Reshaping a nanobody against an Oxynema Hpt domain

The surface this nanobody covers is mostly helical, with a short loop at one edge, and mixes hydrophobic side chains with charged and polar ones. It belongs to an Hpt domain-containing protein from Oxynema, and the sequence used may be just one domain of that protein. Every structure and binding outcome here comes from computation, not measurement.

Target sequence: MFDFERLEEISGGDLEFQREILEAFLEDSRETLVRVRQSWQSQDAGAIADGAHQIKGSSSNVGASSIQKIALELESQAKQGNLTDTLACIEGLEEQLDGVSLFIRERLSA

Starting nanobody: EVQLVESGGGLVQAGGSLRLSCVASGITDGLELMAWYRQPPGNERDWVATIYDDFTSYADSVKGRFTVSRDNAKNTLYLQMNSLEPEDTATYYCWDYDREIWGQGTLVTVSS

Backbone model:
């Protein structure tokens, strides 16, 4: 799920900082994913690709490796105009973001 | 294409202050995850501070004396250094975690 070396690298081991940036990532990614799902319903491949690109970049920054991988696949499929499997990617991202919420509560809470 | 350029270094007396700048050129999508590092003479590069969006974290050795900030309109990262000590003498670098690029550095010398 996470690249823990990445989290440690960007934070100097500061758990409060790690929690803050992951909470911001979670909130922003969920908002983006709502828009991506709406764009999937309207078959707007460009908007799907843009949202996937945003999630891919932010997940890379915070070390959310599983999310980064799914977002990359979603972006690639949308750029090719292939919307057949993009719903599965969207649902996978929703599930993984729930996993981030659990990680914050269980590992980074005092 | 993307370059980071630090400036603002120089010679300062102990107890003094300096403000470093790191200007990013060739950037169109902002500076989300950035850091300052420093390399004392003859030593390895040490982490100083990280900024992600509006969140910051600092090395213990600089807490309360250094402040990192960012101006997104100018694609510029700042490091305000107060209460400088001779141990702060180093070449200071900015680092872009997303793009994995370093600036060329700016030398800060703190005299006693």
């Amino acid at each position: 799920m996470f690249d823990f070396e990445r989290l440690e690298e960007i934070s100097g081991g500061d758990l409060e900082f790690q929690r803050e940036i992951l909470e911001a990532f979670l909130e922003d990614s969920r908002e983006t994913l709502v828009r991506v799902r709406q764009s999937w319903q309207s078959q707007d491949a460009g908007a799907i690709a843009d949202g996937a690109h945003q999630i891919k970049g932010s997940s890379s920054n915070v070390g959310a490796s599983s999310i980064q991988k799914i977002a990359l696949e979603l972006e690639s499929q949308a750029k090719q105009g292939n919307l057949t499997d993009t719903l599965a990617c969207i649902e996978g991202l929703e599930e993984q973001l729930d996993g981030v919420s659990l990680f914050i509560r269980e590992r980074l809470s005092a | 294409e993307v370059q980071l350029v630090e400036s603002g270094g120089g010679l300062v007396q102990a107890g003094g202050s300096l403000r470093l700048s790191c200007v990013a050129s060739g950037i169109t999508d902002g500076l989300e995850l950035m850091a300052w590092y420093r390399q004392p003479p003859g030593n390895e590069r040490d982490w100083v501070a990280t900024i992600y969006d509006d969140f910051t974290s600092y090395a213990d050795s600089v807490k309360g004396r250094f402040t990192v900030s960012r101006d997104n309109a100018k694609n510029t990262l700042y490091l305000q250094m107060n209460s400088l000590e001779p141990e702060d003498t180093a070449t200071y670098y900015c680092w872009d975690y997303d793009r994995e690029i370093w600036g060329q550095g700016t030398l800060v010398t703190v005299s006693s």

Residues are numbered sequentially along each chain, not by an antibody scheme. At the start, the binder's CDR1 places Leu33 against target Ile10 and Asn61, and framework Trp47 rests on target Ser11 and Gly12. From CDR2, Thr50, Tyr52, Phe55 and Ser57 surround target Phe17. In CDR3, Tyr97 lies along target Arg6, Glu9 and Ile10, while Asp98 meets target Asn61. Each trial alters the current lead, initially this design, and is judged against it.

Is the variant with p.Tyr97Phe and p.Asp98Glu predicted to bind worse than the starting design?

Result: No, it is predicted to bind better, and both edits enter the current lead. Phe97 keeps the backbone hydrogen bond to target Arg6 and the packing on Glu9 and Ile10, but lacks tyrosine's bond to the Glu9 backbone. Asp98 packs on target Asn61, whereas the longer Glu98 only grazes Asn61 and Arg6. Neither edit can be credited alone.

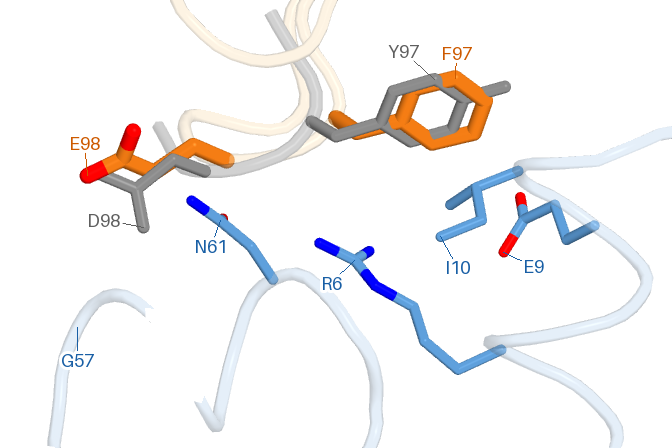
Binder p.Tyr97Phe and p.Asp98Glu near target Arg6, Glu9, Ile10 and Asn61, with old side chains gray, new ones orange and target residues blue. Only one of the repeated predictions is pictured each time, with dashes for its possible hydrogen bonds; the text goes by what most predictions agree on, which may be fewer bonds.

Would p.Glu98Lys tighten or loosen the modelled grip on the target?

Result: Loosen it greatly, so Glu98 stays. The glutamate makes only glancing contact with target Arg6 and Asn61, yet with lysine the complex cannot be placed reliably. Putting a positive charge near Arg6 is a plausible cause.

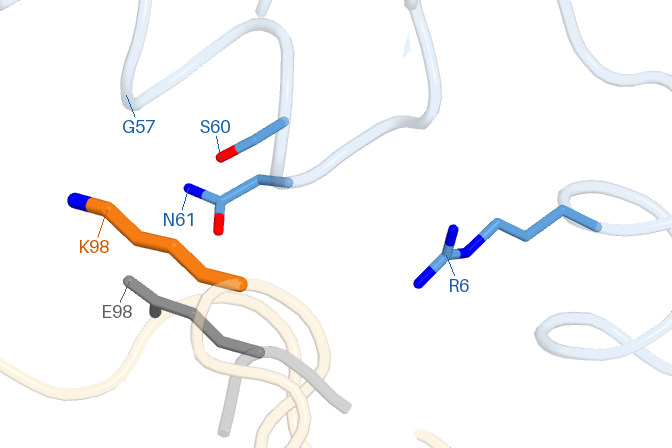
Binder p.Glu98Lys beside target Arg6, Ser60 and Asn61.

Is p.Ser57Trp deleterious to predicted binding?

Result: Yes, severely, and it is discarded. Binder Ser57 hydrogen-bonds to target Asp14 and sits against Asp14 and Phe17. The tryptophan variant has no dependable binding arrangement, probably because a bulky double ring cannot fit where a small hydroxyl serves.

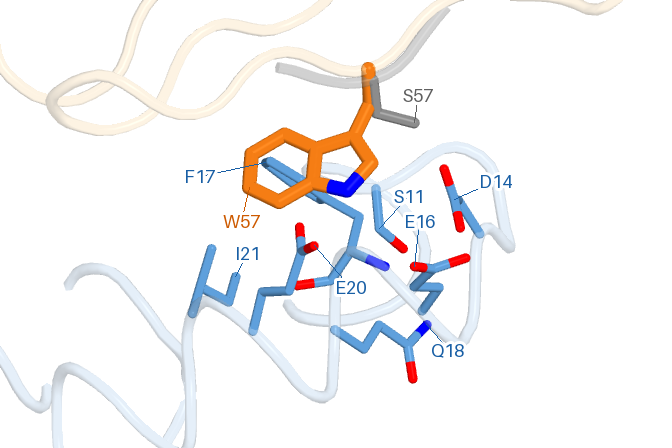
Binder p.Ser57Trp, overlaid on the earlier pose, near target Ser11, Asp14 and Phe17.

Would you expect p.Glu32Lys with p.Phe97Ile to loosen the binder's hold?

Result: Yes, the computed hold loosens, and neither edit is kept. In CDR1, Glu32 brushes target Asn61, while Lys32 finds no consistent partner. Ile97 retains target Ile10 but loses the Glu9 packing and the backbone bond to Arg6. Binder Trp95 picks up Glu9, and binder Tyr52 leaves Phe17. Losing the ring may matter, but the charge reversal could contribute too.

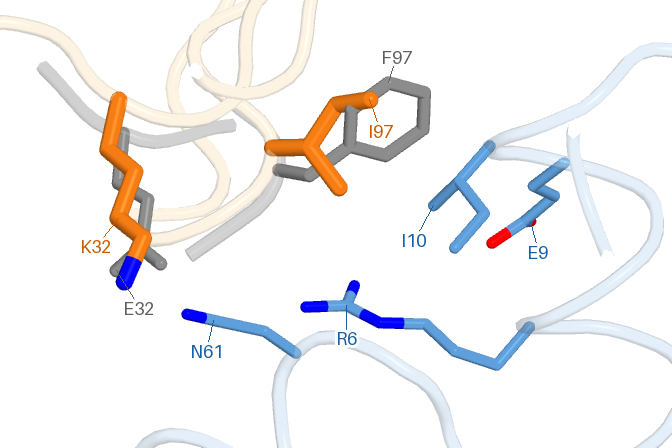
Binder p.Glu32Lys and p.Phe97Ile with target Arg6, Glu9, Ile10 and Asn61.

What verdict would you give p.Thr50Asp for binding the target?

Result: Very unfavourable; predicted binding falls steeply, and Thr50 remains. Threonine hydrogen-bonds to the backbone of target Ile10 and packs on Ile10 and Phe17. With aspartate, the model settles on no convincing complex. A carboxylate is likely a poor substitute, since it normally cannot donate a hydrogen bond and is costly to bury among hydrophobic groups.

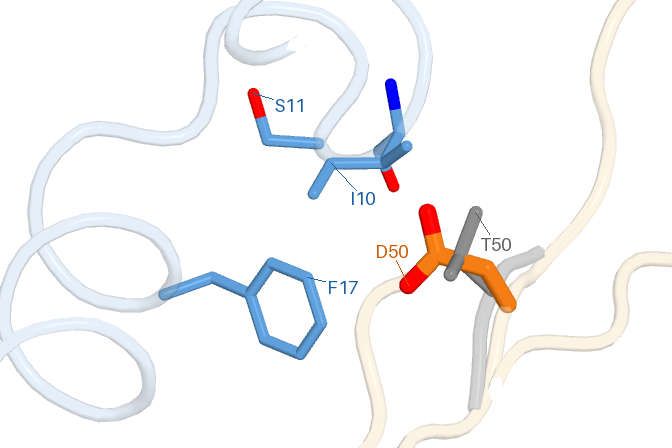
Binder p.Thr50Asp, overlaid on the earlier pose, beside target Ile10, Ser11 and Phe17.

Is the p.Leu33Val variant a worse binder than the current lead in the prediction?

Result: Yes, far worse, and it is dropped. Binder Leu33 spans target Ile10 and Asn61, while the valine variant's position on the target is uncertain. Valine is also hydrophobic, but is shorter and branches nearer the backbone, so shape appears to matter here.

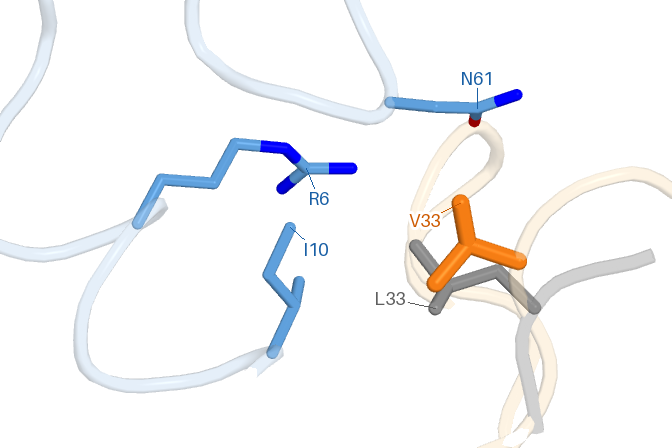
Binder p.Leu33Val near target Arg6, Ile10 and Asn61.

Would p.Tyr52Met strengthen or weaken the computed grip?

Result: Strengthen it, and Met52 joins the current lead. Tyrosine packs on target Phe17, Ile21 and Val62; methionine keeps Ile21 and Val62 and gives up Phe17. The contacts alone do not explain the gain, though a flexible, nonpolar chain may fit these aliphatic residues more comfortably than a rigid phenol.

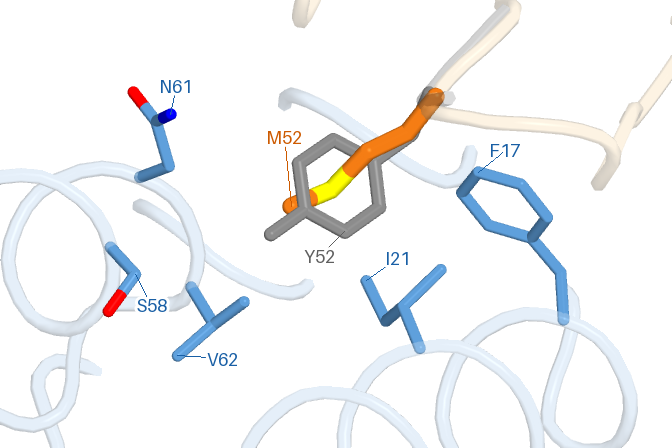
Binder p.Tyr52Met among target Phe17, Ile21, Asn61 and Val62.

Does p.Phe97Asn harm predicted binding?

Result: Yes, it is deleterious, so Phe97 is retained. The ring lies across target Arg6, Glu9 and Ile10. Asparagine keeps only the Ile10 packing and hydrogen-bonds to Arg6 and the Asn61 backbone. The binder shifts, with its Trp47 gaining packing and a backbone-directed hydrogen bond at target Ile10, and its Met52 losing target Val62. The new polar contacts apparently cannot replace the ring's broad coverage.

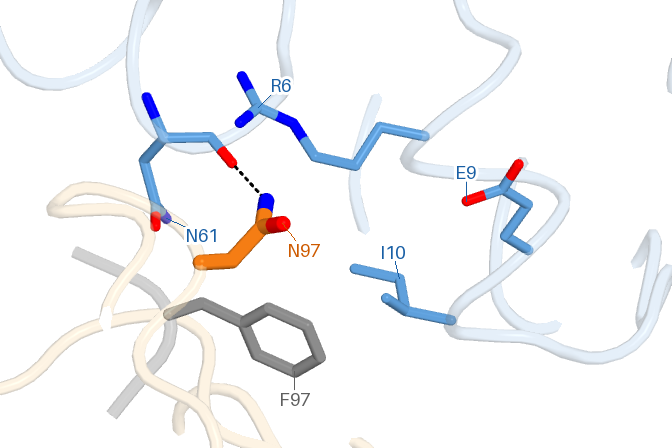
Binder p.Phe97Asn with target Arg6, Glu9, Ile10 and Asn61.

Would you expect p.Thr50Ile together with p.Phe97Leu to loosen the hold on the target?

Result: Yes, the predicted hold loosens sharply, and the pair is rejected. No trustworthy complex emerges. Isoleucine lacks the hydroxyl that binder Thr50 can offer the target Ile10 backbone, and leucine lacks the ring that binder Phe97 spreads over target Arg6, Glu9 and Ile10. Either loss, or both, could be responsible.

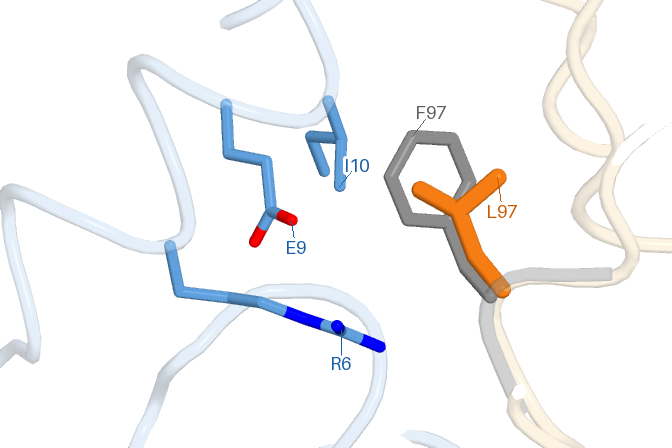
Binder p.Phe97Leu, overlaid on the earlier pose, near target Arg6, Glu9 and Ile10.

What is your verdict on p.Thr50Ser?

Result: Strongly unfavourable; computed binding drops a long way, and Thr50 stays. Serine preserves the hydrogen bond to the target Ile10 backbone and the contact with Phe17, but no longer packs on Ile10. A new salt bridge between binder Glu100 and target Arg6 does not compensate. This suggests that threonine's methyl group matters and a hydroxyl alone is insufficient.

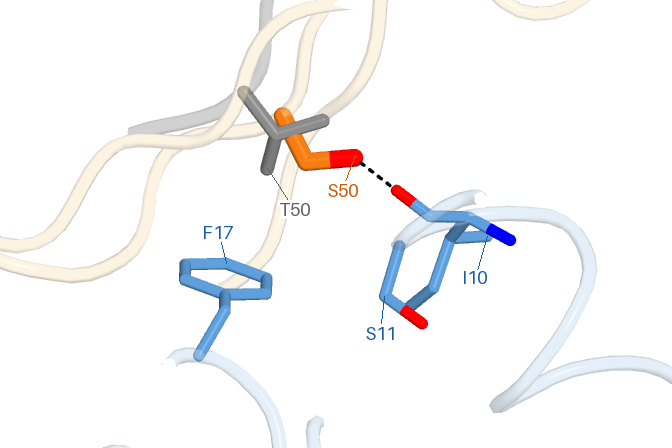
Binder p.Thr50Ser beside target Ile10, Ser11 and Phe17.

Is the p.Leu33Met variant expected to bind worse than the current lead?

Result: Yes, much worse is the prediction, so Leu33 is kept. Methionine touches the same target residues, Ile10 and Asn61, and binder Met52 gains contact with Asn61. These contacts do not account for the decline. Taken with the valine trial, it hints that leucine's particular shape is important.

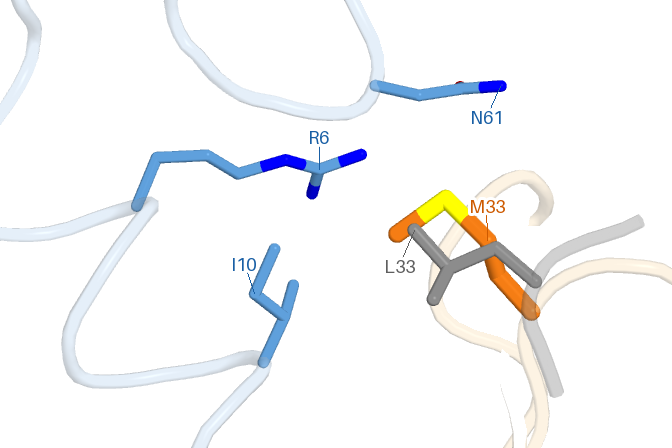
Binder p.Leu33Met near target Arg6, Ile10 and Asn61.

Would p.Phe55Gly tighten or loosen the predicted grip?

Result: Loosen it drastically, and the edit is set aside. Binder Phe55 covers target Phe17, Glu20, Ile21 and Ala24, along one helix face. With glycine, the docking becomes unreliable. Removing the side chain presumably uncovers this largely hydrophobic patch, and may also make CDR2 more flexible.

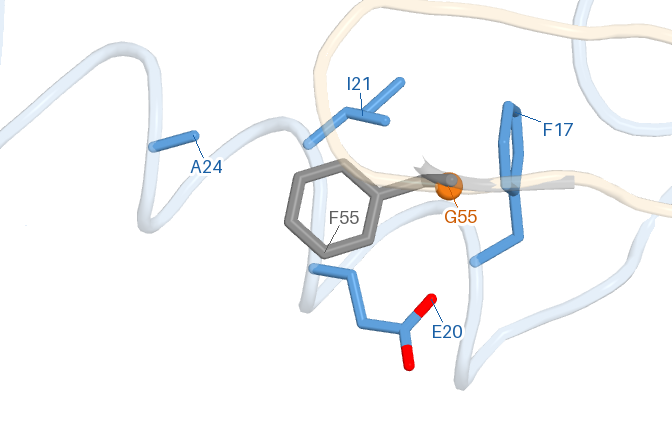
Binder p.Phe55Gly, overlaid on the earlier pose, by target Phe17, Glu20, Ile21 and Ala24.

Is p.Ser57Thr deleterious to binding in the model?

Result: No, it is predicted to be advantageous, and the current lead takes on Thr57. Like serine, threonine hydrogen-bonds to target Asp14 and packs on Asp14 and Phe17. At target Ser11, packing replaces a hydrogen bond to the backbone. The added methyl probably fills a little space while leaving the hydroxyl available to Asp14.

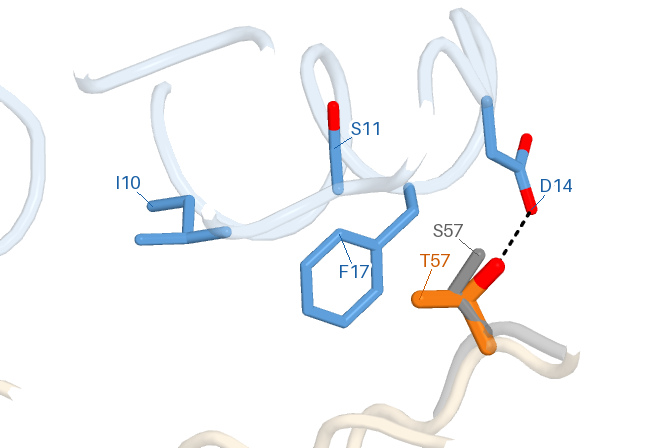
Binder p.Ser57Thr among target Ile10, Ser11, Asp14 and Phe17.

Would you expect p.Thr57Tyr to weaken the binder's hold?

Result: Yes, the modelled hold weakens greatly, so Thr57 remains. Threonine nestles against target Ser11, Asp14 and Phe17, whereas tyrosine yields no well-defined complex. Its hydroxyl sits at the far end of a large ring, and, as with tryptophan, crowding is the likely problem.

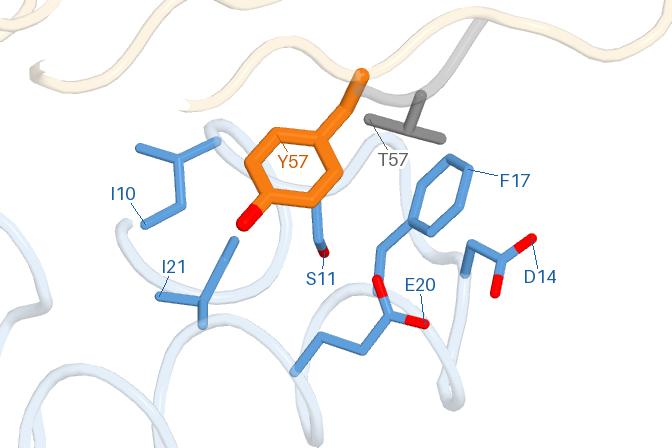
Binder p.Thr57Tyr near target Ser11, Asp14, Phe17 and Glu20.

What verdict would you give p.Thr56Val combined with p.Glu98Asp?

Result: Unfavourable; predicted binding goes down, and neither is adopted. Binder position 56, in CDR2, only skims target Phe17 with either side chain. Position 98 likewise stays in marginal contact with target Arg6 and Asn61. The contacts leave the loss unexplained, and it cannot be assigned to one edit.

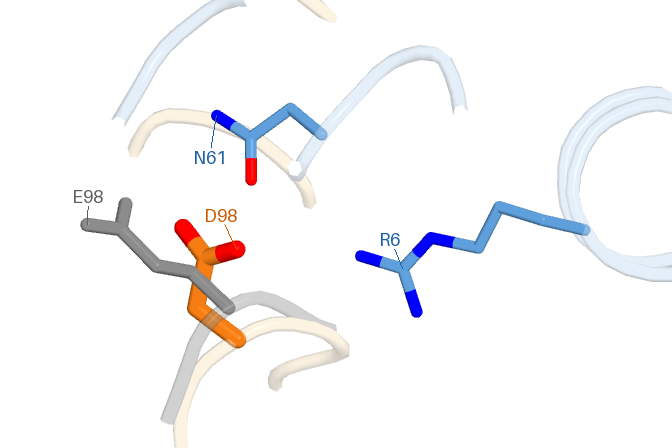
Binder p.Glu98Asp beside target Arg6 and Asn61.

Is the p.Thr57Leu variant predicted to be worse at binding than the current lead?

Result: Yes, by a wide margin, and it is not carried forward. The variant cannot be positioned with any certainty. Leucine is larger than threonine and has no hydroxyl for target Asp14, so it may both crowd the site by Ser11 and Phe17 and deprive that carboxylate of a partner.

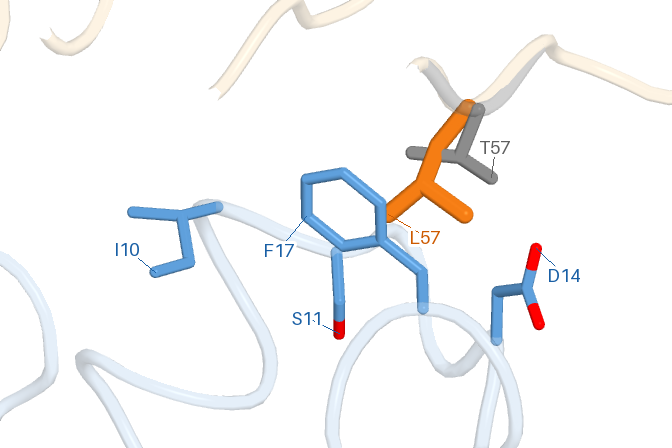
Binder p.Thr57Leu, overlaid on the earlier pose, near target Ser11, Asp14 and Phe17.

Would p.Leu33Phe with p.Phe97Tyr tighten or loosen the computed grip?

Result: Loosen it severely, so both are discarded. Binder Leu33 and Phe97 both press on target Ile10, and enlarging them together leaves no credible docking. Tyr97 is accommodated in the starting design and other replacements of Leu33 fare badly, which makes Phe33 the likelier culprit, although this trial does not isolate it.

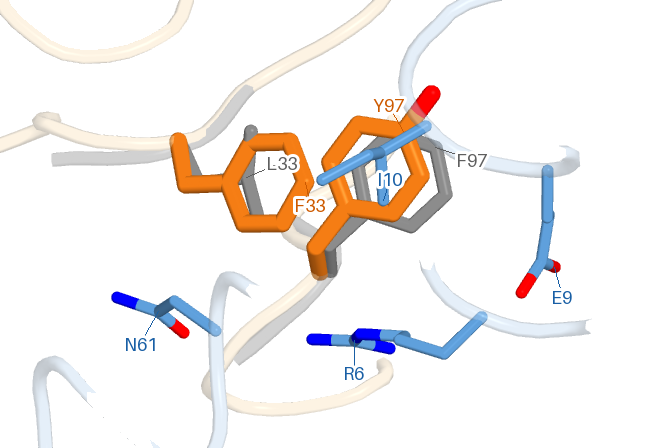
Binder p.Leu33Phe and p.Phe97Tyr, overlaid on the earlier pose, with target Arg6, Glu9, Ile10 and Asn61.

Is p.Phe55Leu deleterious to predicted binding?

Result: No, it is roughly neutral, and the current lead keeps Phe55. Leucine packs on target Phe17, Glu20 and Ile21, just as phenylalanine does. Set beside the glycine trial, this suggests that the position needs hydrophobic bulk but not necessarily an aromatic ring.

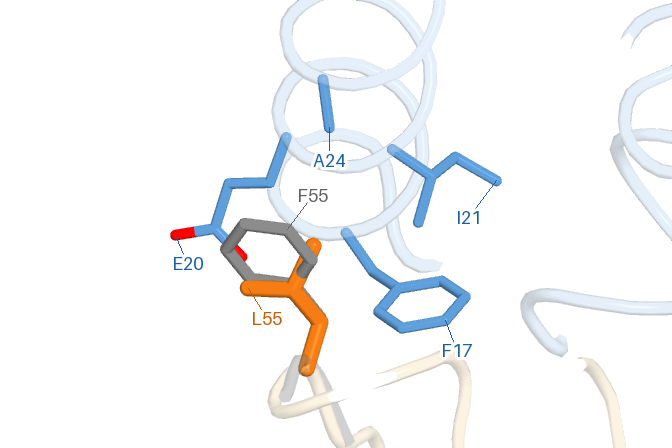
Binder p.Phe55Leu by target Phe17, Glu20, Ile21 and Ala24.

The best design overall carries p.Tyr52Met, p.Ser57Thr, p.Tyr97Phe and p.Asp98Glu. It is predicted to bind far better than the starting nanobody, and its interface is modelled with confidence.

Final nanobody: EVQLVESGGGLVQAGGSLRLSCVASGITDGLELMAWYRQPPGNERDWVATIMDDFTTYADSVKGRFTVSRDNAKNTLYLQMNSLEPEDTATYYCWDFEREIWGQGTLVTVSS

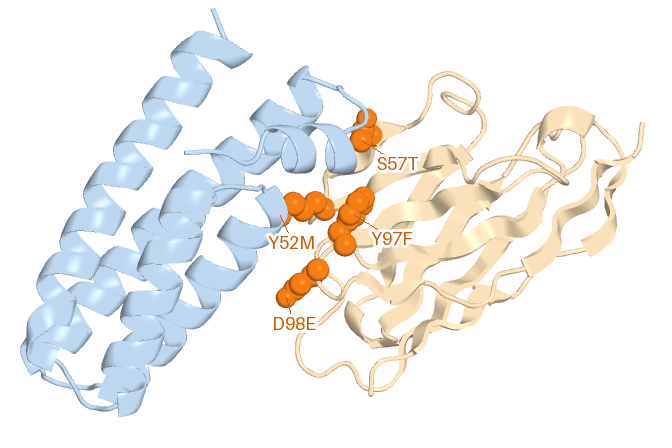
The whole final complex, with the target pale blue, the binder pale orange and side chains that differ from the start as orange spheres.

The predictions favor a binder that fits closely around target Ile10 and Phe17. On the Ile10 side, they favor leucine at binder position 33, threonine at 50 to supply both a hydrogen bond and packing, and phenylalanine at 97 to cover target Arg6, Glu9 and Ile10. Around Phe17, they favor a substantial hydrophobic residue at binder position 55, either phenylalanine or leucine, and a small hydroxyl-bearing one at 57, preferably threonine, to meet target Asp14. Methionine at binder position 52 suits target Ile21 and Val62, while the untested framework Trp47 stays against target Ser11 and Gly12.

The predictions argue against large side chains at binder position 57, glycine at 55, asparagine at 97, and lysine in place of glutamate at 98, near target Arg6. They also discourage even conservative swaps at 33 and 50, where keeping similar chemistry or most of the same contacts does not preserve computed binding.